# A nanobody against an MGMT family protein, side chain by side chain

A proline sits in a surface loop of an MGMT family protein from Propioniciclava, offering a small, rigid, nonpolar surface next to a helix that carries two arginines. This is the site our nanobody (VHH) is modelled against.

The target sequence, which may be one domain of the protein: MPPEHADAIARVLLAVSVIPAGRVATYGDIGRVAGVGPRQVGAVLRDHDEREQGASVPWWRVLSASGTSPVLDAARPFWDAEGITVDASGRGCRLRAYRADPHQLAADYAAALTAGAAGPDGRGVTLS

The starting nanobody: EVQLVESGGGLVQAGGSLRLSCVASGITVSDSALAWYRQPPGNERDWVATIFGRRIDYADSVKGRFTVSRDNAKNTLYLQMNSLEPEDTATYYCWDFFDDIWGQGTLVTVSS

Computed backbone of the complex, before any changes:
């Protein structure tokens, strides 16, 4: 699945990159924008985090459908900086308070695709 | 189709040990973010532990007593539970963060 998976990787990373600071999205939200399933979103982010060791895309803004994070301890410094408060469960945040608007997310993703593909002099523009 | 199946539950005396298994199909355990949760009788599900890549995190109430591991060849996640207390009595579930899929659960009863 390398060619299709490689395309999916780029789409997932771009969709995650447009989540606004202080907002979150579920694996399903990103999947709907990027045209993949939530499991593929999770796998891409897992592999990206292990390779990139840092904040090249805002992986800390992507949560389960219940608002939990599998990497909460690593995410907390970023959440603190962005004003995302851990909920009573201690494992996530209240999605109702922080979830990015799905329609705006889809629009921002589409704009980012167009900007990357249509760079003024043909050099493709890396978003972020 | 993603499926998680727990097993290994049973009745055990306080201070005893059990190992739970969660066999996965439709996903690869090593590529997933998986968690153990437990639901005590009459209560909501409580988080027990999470494994994601090389990270394993535990709830304070189980640290030092419970250990998560996986066997990639068997596509199985384990929960080794030692020094069991009556308060550990619950149905234990494994759960997949990415697809939001729960297993059917396995009952652990710890008698005093």
């Amino acid at each position: 699945m390398p060619p299709e998976h490689a395309d999916a990787i780029a789409r997932v990373l771009l969709a995650v990159s447009v989540i606004p600071a202080g907002r979150v999205a579920t694996y399903g939200d990103i999947g709907r924008v990027a045209g993949v399933g939530p499991r593929q979103v999770g796998a891409v982010l897992r592999d990206h985090d292990e390779r990139e060791q840092g904040a090249s895309v805002p992986w800390w803004r992507v949560l389960s459908a219940s608002g939990t994070s599998p990497v909460l301890d690593a995410a907390r410094p970023f959440w603190d900086a962005e004003g995302i408060t851990v909920d009573a469960s201690g494992r996530g945040c209240r999605l109702r308070a922080y979830r990015a608007d799905p329609h705006q997310l889809a629009a921002d993703y589409a704009a980012a695709l167009t900007a990357g593909a249509a760079g003024p002099d043909g050099r493709g523009v890396t978003l972020s | 189709e993603v499926q998680l199946v727990e097993s290994g539950g049973g009745l055990v005396q306080a201070g005893g040990s059990l190992r739970l298994s969660c066999v996965a199909s439709g996903i690869t355990v090593s590529d997933s973010a998986l968690a153990w949760y437990r639901q005590p009788p009459g209560n909501e599900r409580d988080w027990v532990a999470t494994i994601f890549g090389r990270r394993i995190d535990y709830a304070d109430s189980v640290k030092g007593r419970f250990t998560v591991s996986r066997d990639n060849a068997k596509n199985t996640l384990y929960l080794q539970m030692n020094s069991l207390e009556p308060e550990d009595t619950a149905t234990y579930y494994c759960w997949d963060f990415f697809d939001d899929i729960w297993g059917q659960g396995t009952l652990v009863t710890v008698s005093s």

Residues are numbered sequentially along each chain, not by an antibody scheme. The structures are computed, and every verdict on binding is a prediction rather than a measurement.

The target's proline is P70, in a loop that also includes S64, A65, T68, S69 and V71. Its arginines R39 and R46 share a helix with G42, and Y27 lies nearby. Each mutant is made from the best design so far and compared with it.

## CDR1 and CDR2 at the target's R46

Predicted affinity after F52->S, in CDR2, stands about level with that of the starting design. The binder's phenylalanine rests against the target's R46, P70 and V71, while serine only grazes them. The large ring seems to contribute less than its contacts suggest. With nothing gained, F52 stays.

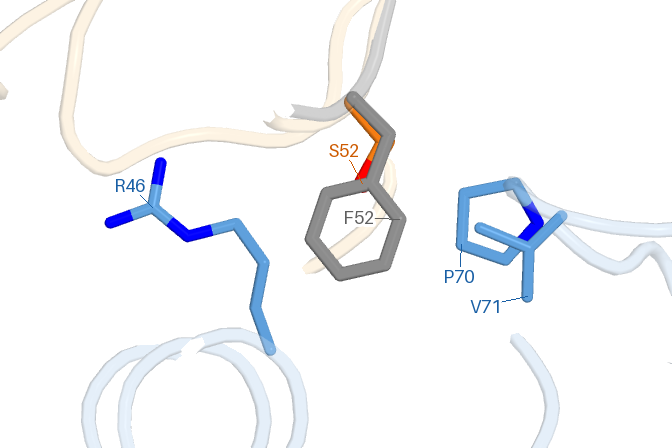
F52->S near the target's R46, P70 and V71, with the old side chain in gray, the new one in orange and target residues in blue. In every panel, a dashed line is a polar contact in that particular model; the text follows the consensus of the predictions, so the two can differ.

The D31->V change in CDR1 is predicted to hurt binding. Aspartate forms a salt bridge with the target's R46, and valine can only lean against that arginine. Elsewhere, the binder's D99 stops nestling against the target's R39. Nonpolar contact appears to be a poor trade for a complementary charge, so D31 is kept.

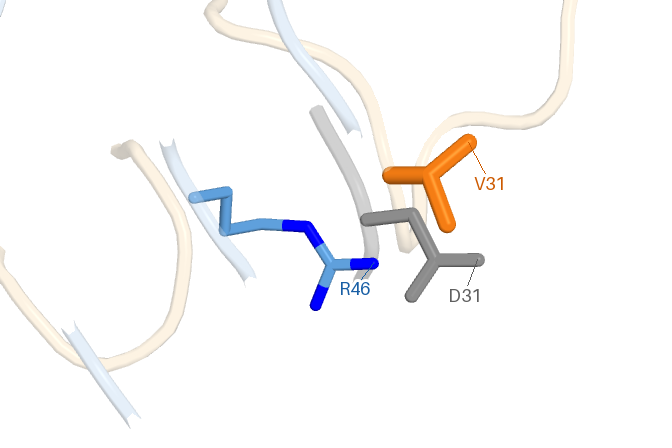
D31->V beside the target's R46.

Next door in CDR1, S30->G leaves modelled binding about as it is. The binder's S30 hydrogen-bonds to the target's R46 through the backbone, and glycine keeps that bond. This probably explains why the side chain can go at little cost, but the mutation is not adopted.

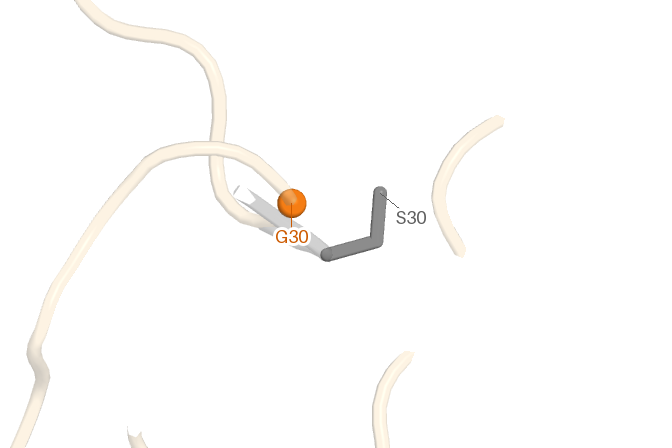
S30->G, with no target residue close enough to be drawn.

## CDR3's aromatic rings and the neighbouring loops

Against the target, F98->D in CDR3 makes for a far worse predicted binder. The phenylalanine lies against the target's Y27, R39 and G42, and with aspartate the complex can no longer be modelled reliably. An acid near an arginine sounds attractive, but a glycine in a helix leaves an open, flat surface that a ring can cover. A short, charged group is probably ill-suited to that job.

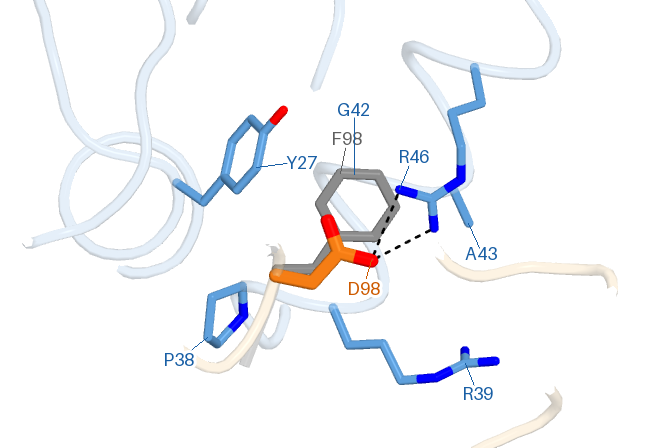
F98->D among the target's Y27, R39, G42 and R46.

With T50->W in CDR2 and F98->Y in CDR3 together, predicted engagement of the target falls sharply. The binder's T50 originally touches the target's P70, and F98 covers the patch around G42, but the mutant has no dependable placement. Tryptophan adds a lot of bulk and tyrosine adds a hydroxyl. Either could crowd the interface, and this pair cannot tell us which.

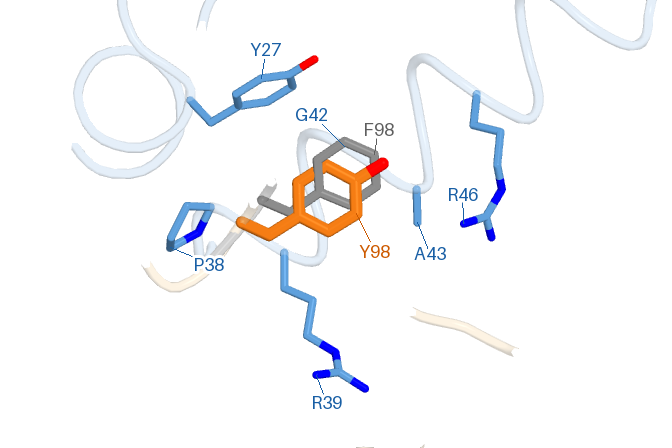
F98->Y, one mutation of the pair, near the target's Y27, R39 and G42.

Computed affinity after D57->R, in CDR2, stands far below that of the best design so far. The binder's D57 lies close to the target's D73, so reversing its charge might be expected to turn repulsion into attraction. Instead, the model finds no convincing way to dock the mutant. The target's R91 is also nearby and might repel an incoming arginine, but the contacts do not explain the result.

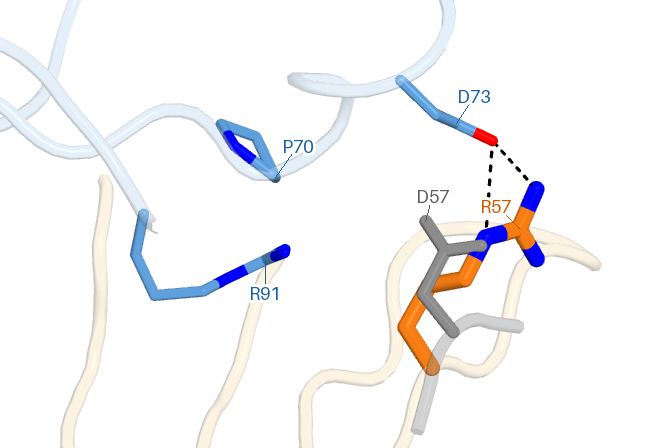
D57->R near the target's P70, D73 and R91.

The combined F52->L and F98->L change is predicted to hurt binding badly. These binder rings meet the target at R46, P70 and V71 and at Y27, R39 and G42 respectively, and with leucines the binding arrangement becomes uncertain. Because position 52 tolerates serine, suspicion falls on position 98, where leucine is hydrophobic but lacks a flat face. Neither leucine is tested alone, so that remains an inference.

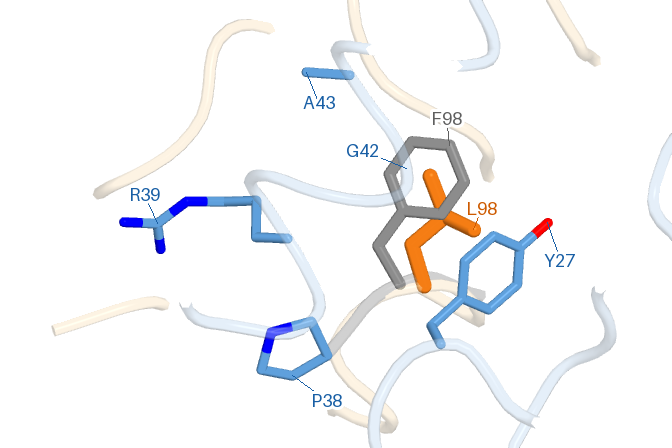
F98->L, laid onto the earlier design's pose, near the target's Y27, R39 and G42.

Back in CDR1, D31->Y weakens predicted binding. The salt bridge to the target's R46 disappears, and tyrosine finds no lasting contact in its place. As with valine, the binder's D99 also loses its snug fit against the target's R39. Two very different neutral side chains give the same result, which points to the value of the aspartate.

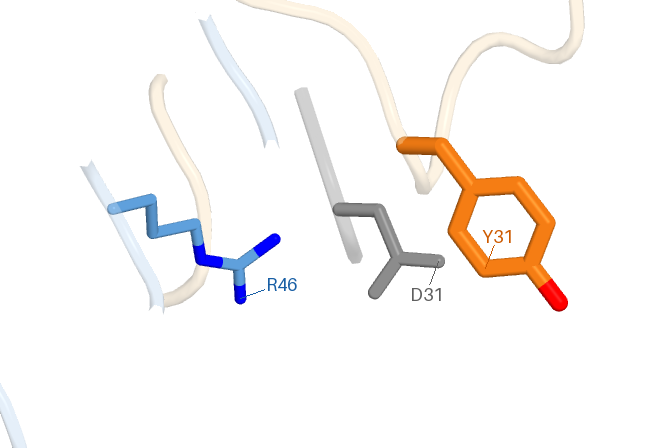
D31->Y beside the target's R46.

## Around the target's P70 and along the helix

Pairing T50->V in CDR2 with F97->T in CDR3 makes for a worse binder in the prediction. Valine, close to threonine in shape, keeps the contact with the target's P70. The binder's F97 spreads across the target's S64, T68, S69 and P70, whereas threonine reaches only S64.

A salt bridge appears between the binder's R55 and the target's D49, while the binder's D99 draws back from close contact with the target's R39. The reduced coverage of the loop is a plausible cause, though the two mutations are not separated.

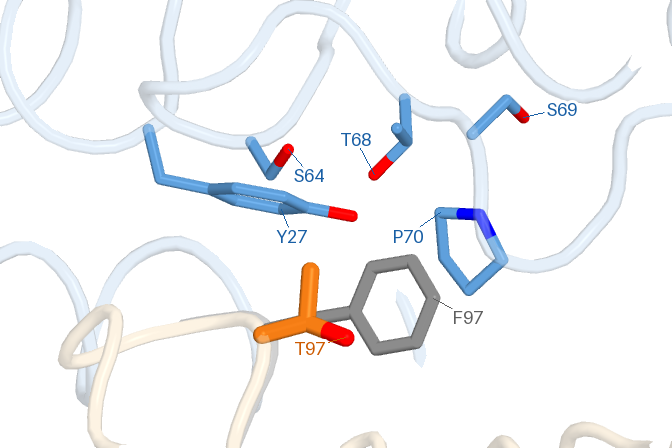
F97->T, one mutation of the pair, near the target's S64, T68, S69 and P70.

Modelled engagement by the T50->L mutant drops steeply. Threonine sits against the target's P70, and with leucine there is no trustworthy model of the complex. A greasier side chain ought to suit a proline, so the likelier problem is space. The longer leucine may hold the binder away from the loop, a reading that also fits the earlier mutant carrying tryptophan here.

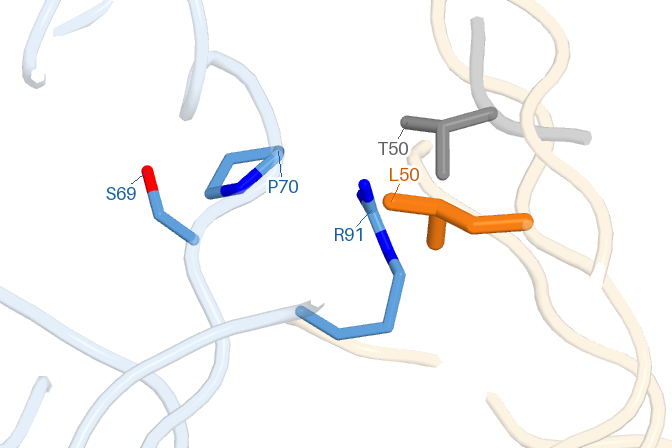
T50->L near the target's S69, P70 and R91.

Predicted affinity after G53->F, in CDR2, stands below that of the best design so far. Glycine only brushes the target's R46, while phenylalanine settles against both G42 and R46. However, the binder's A33 loses contact with the target's P70. Extra bulk against the helix may shift the nanobody away from the proline, or the loop may need glycine's flexibility.

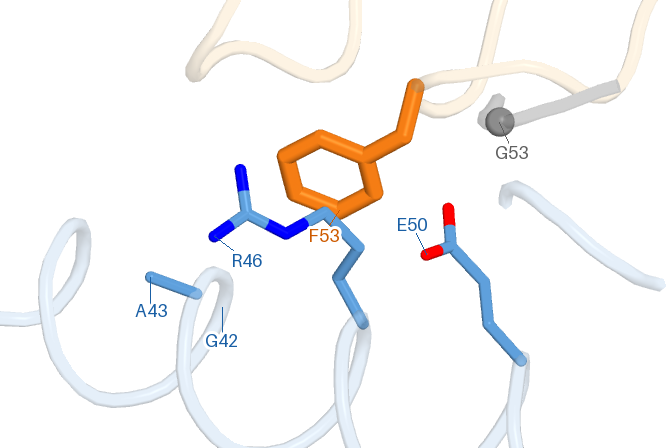
G53->F near the target's G42, A43, R46 and E50.

The double change A33->S in CDR1 and R54->Y in CDR2 hurts predicted binding severely. Beforehand, the binder's A33 touches the target's P70 and its R54 has no consistent partner on the target. Afterwards, the nanobody cannot be placed with any certainty. A hydroxyl may be unwelcome against the proline, or tyrosine may disturb CDR2. The starting sequence remains the best design so far.

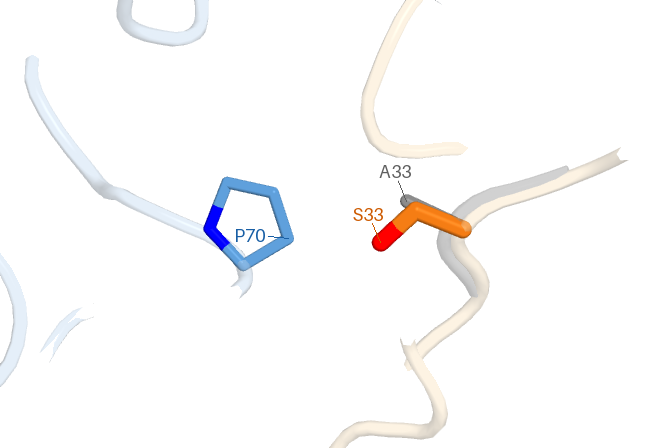
A33->S, laid onto the earlier design's pose, beside the target's P70.

## Between the arginine helix and the proline loop

In CDR3, D99->E strengthens predicted binding. Both acids lie against the target's R39 and form a salt bridge with it, so the contacts alone do not explain the gain. Glutamate's extra methylene may let it reach the arginine with less strain. This mutant becomes the best design so far, and E99 is carried forward.

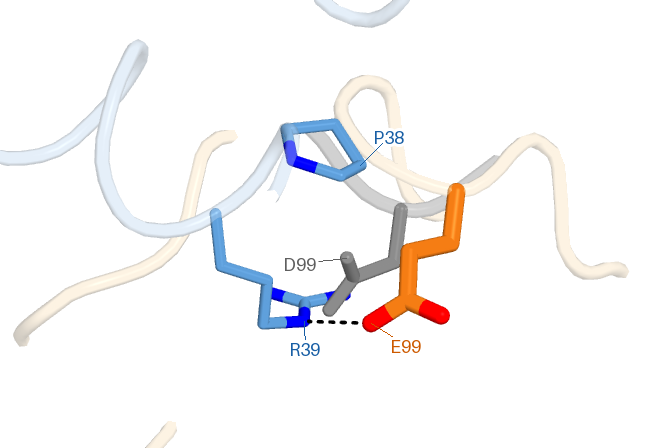
D99->E beside the target's P38 and R39.

Against the target, S32->A in CDR1 with F52->M in CDR2 makes for a better predicted binder. Alanine gives up the serine's hydrogen bond to the target's R39 and only skims R39 and R46. Methionine keeps the phenylalanine's contacts with the target's R46 and P70 but lets go of V71. Meanwhile, the backbone hydrogen bond to R46 moves from the binder's S30 to its D31.

A flexible methionine and a smaller residue in CDR1 may let the loops settle more comfortably, but neither mutation can take the credit alone. Both join E99 in the best design so far.

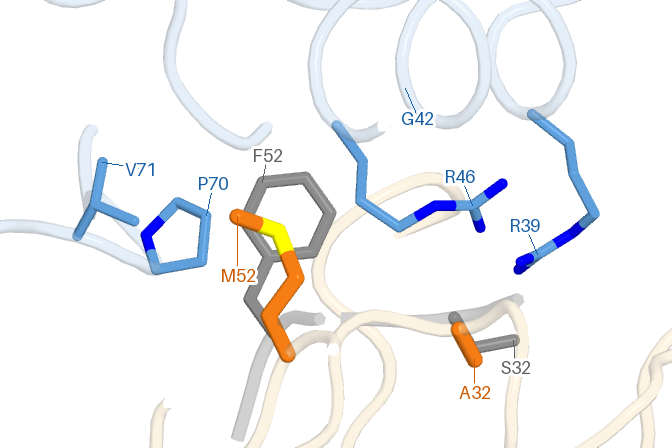
F52->M and S32->A near the target's R39, G42, R46, P70 and V71.

Predicted engagement by the F98->E mutant in CDR3 wanes dramatically. Glutamate still meets the target's Y27, R39 and G42, as the ring does, and it adds a salt bridge to R46. But the binder's I27 comes away from the target's R39, and its A33 and T50 both leave the target's P70. The ring seems to seat the whole nanobody in a way that neither acid can, so F98 stays.

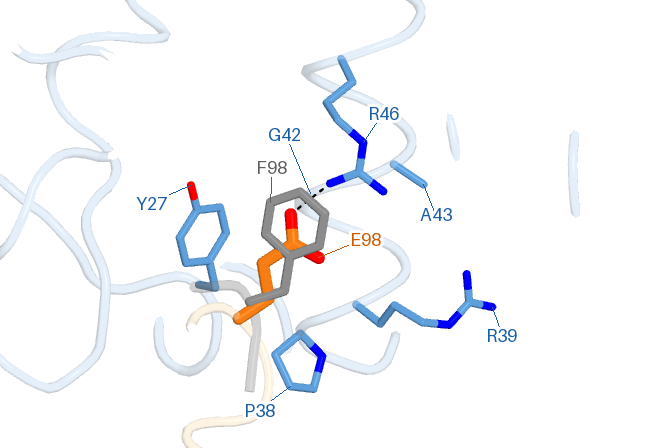
F98->E among the target's Y27, R39, G42 and R46.

Computed affinity after F97->N, also in CDR3, stands below that of the best design so far. In that design, the ring covers the target's T68, S69 and P70. Asparagine retains P70 and hydrogen-bonds to the target's Y27, but gives up T68 and S69. The binder's W95 picks up the T68 contact, while its A33 slips off P70. As in the mutant with threonine here, a small polar residue seems to leave too much of the loop uncovered.

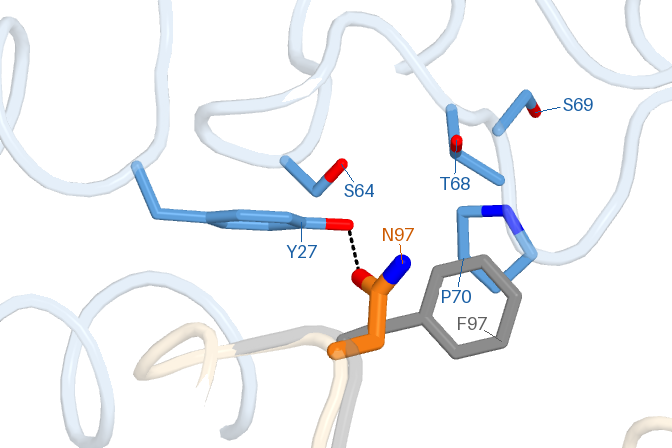
F97->N near the target's Y27, T68, S69 and P70.

Changing G53->E in CDR2 and D100->E in CDR3 together is predicted to hurt binding greatly. The glycine, which now just grazes the target's E50, becomes a glutamate that presses against R46 and forms a salt bridge with it. That also puts a negative charge close to the target's D47 and E50.

At binder position 100, glutamate keeps the contact with the target's A65, adds S64 and hydrogen-bonds to the A65 backbone. Repulsion or crowding at position 53 looks the likelier problem, given the phenylalanine result there, but the pair leaves this unproven.

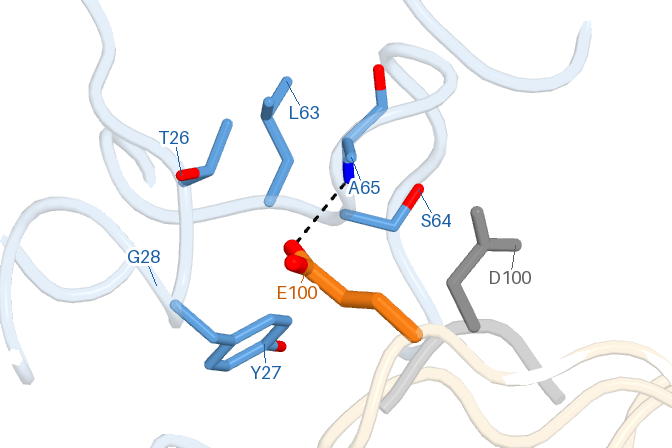
D100->E, one mutation of the pair, near the target's Y27, S64 and A65.

In CDR3, F97->Y strengthens predicted binding. Tyrosine covers the target's T68, S69 and P70 just as phenylalanine does, and no new hydrogen bond is evident, so the contacts leave the gain unexplained. It keeps the broad ring that threonine and asparagine lack, and its hydroxyl may suit the polar surroundings of this loop. Y97 is carried forward.

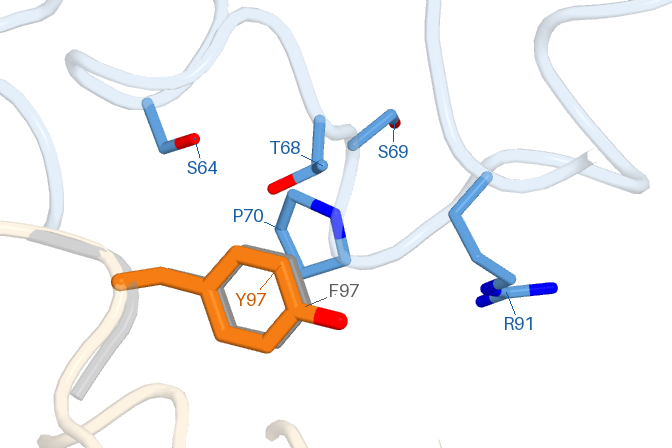
F97->Y near the target's S64, T68, S69, P70 and R91.

## The whole interface

The best design overall carries S32->A, F52->M, F97->Y and D99->E. It is predicted to bind far better than the starting nanobody, and its interface is modelled with confidence.

Its sequence: EVQLVESGGGLVQAGGSLRLSCVASGITVSDAALAWYRQPPGNERDWVATIMGRRIDYADSVKGRFTVSRDNAKNTLYLQMNSLEPEDTATYYCWDYFEDIWGQGTLVTVSS

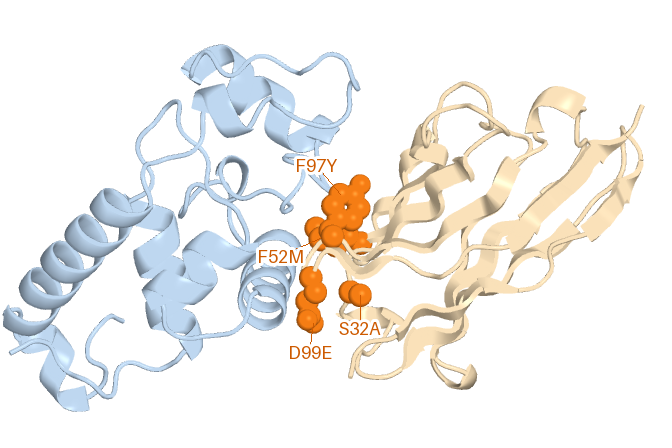
The final complex, with the target in pale blue, the binder in pale orange and the side chains that differ from the start as orange spheres.

The predictions favor two aromatic rings side by side in the binder's CDR3. Position 98 does best as phenylalanine, lying over the target's Y27, R39 and G42, and every mutant that replaces it fares far worse. Position 97 does best as tyrosine, spread across the target's T68, S69 and P70. Around that proline, the favored design keeps the compact A33 and T50. Binder position 52 is more forgiving, with methionine adopted alongside A32.

Acids are favored at particular places facing the target's arginines. Glutamate beats aspartate at binder position 99, and in the final model both it and the binder's D96 form salt bridges with the target's R39. Aspartate beats valine and tyrosine at binder position 31, although its final link to the target's R46 is a backbone hydrogen bond.

The predictions argue against an acid at binder position 98, a small polar residue at 97, added bulk at 50 or 53, and arginine at 57. Above all, they favor keeping the binder seated on both the helix and the proline loop, since new contacts made at the expense of the target's P70 repeatedly come with weaker predicted binding.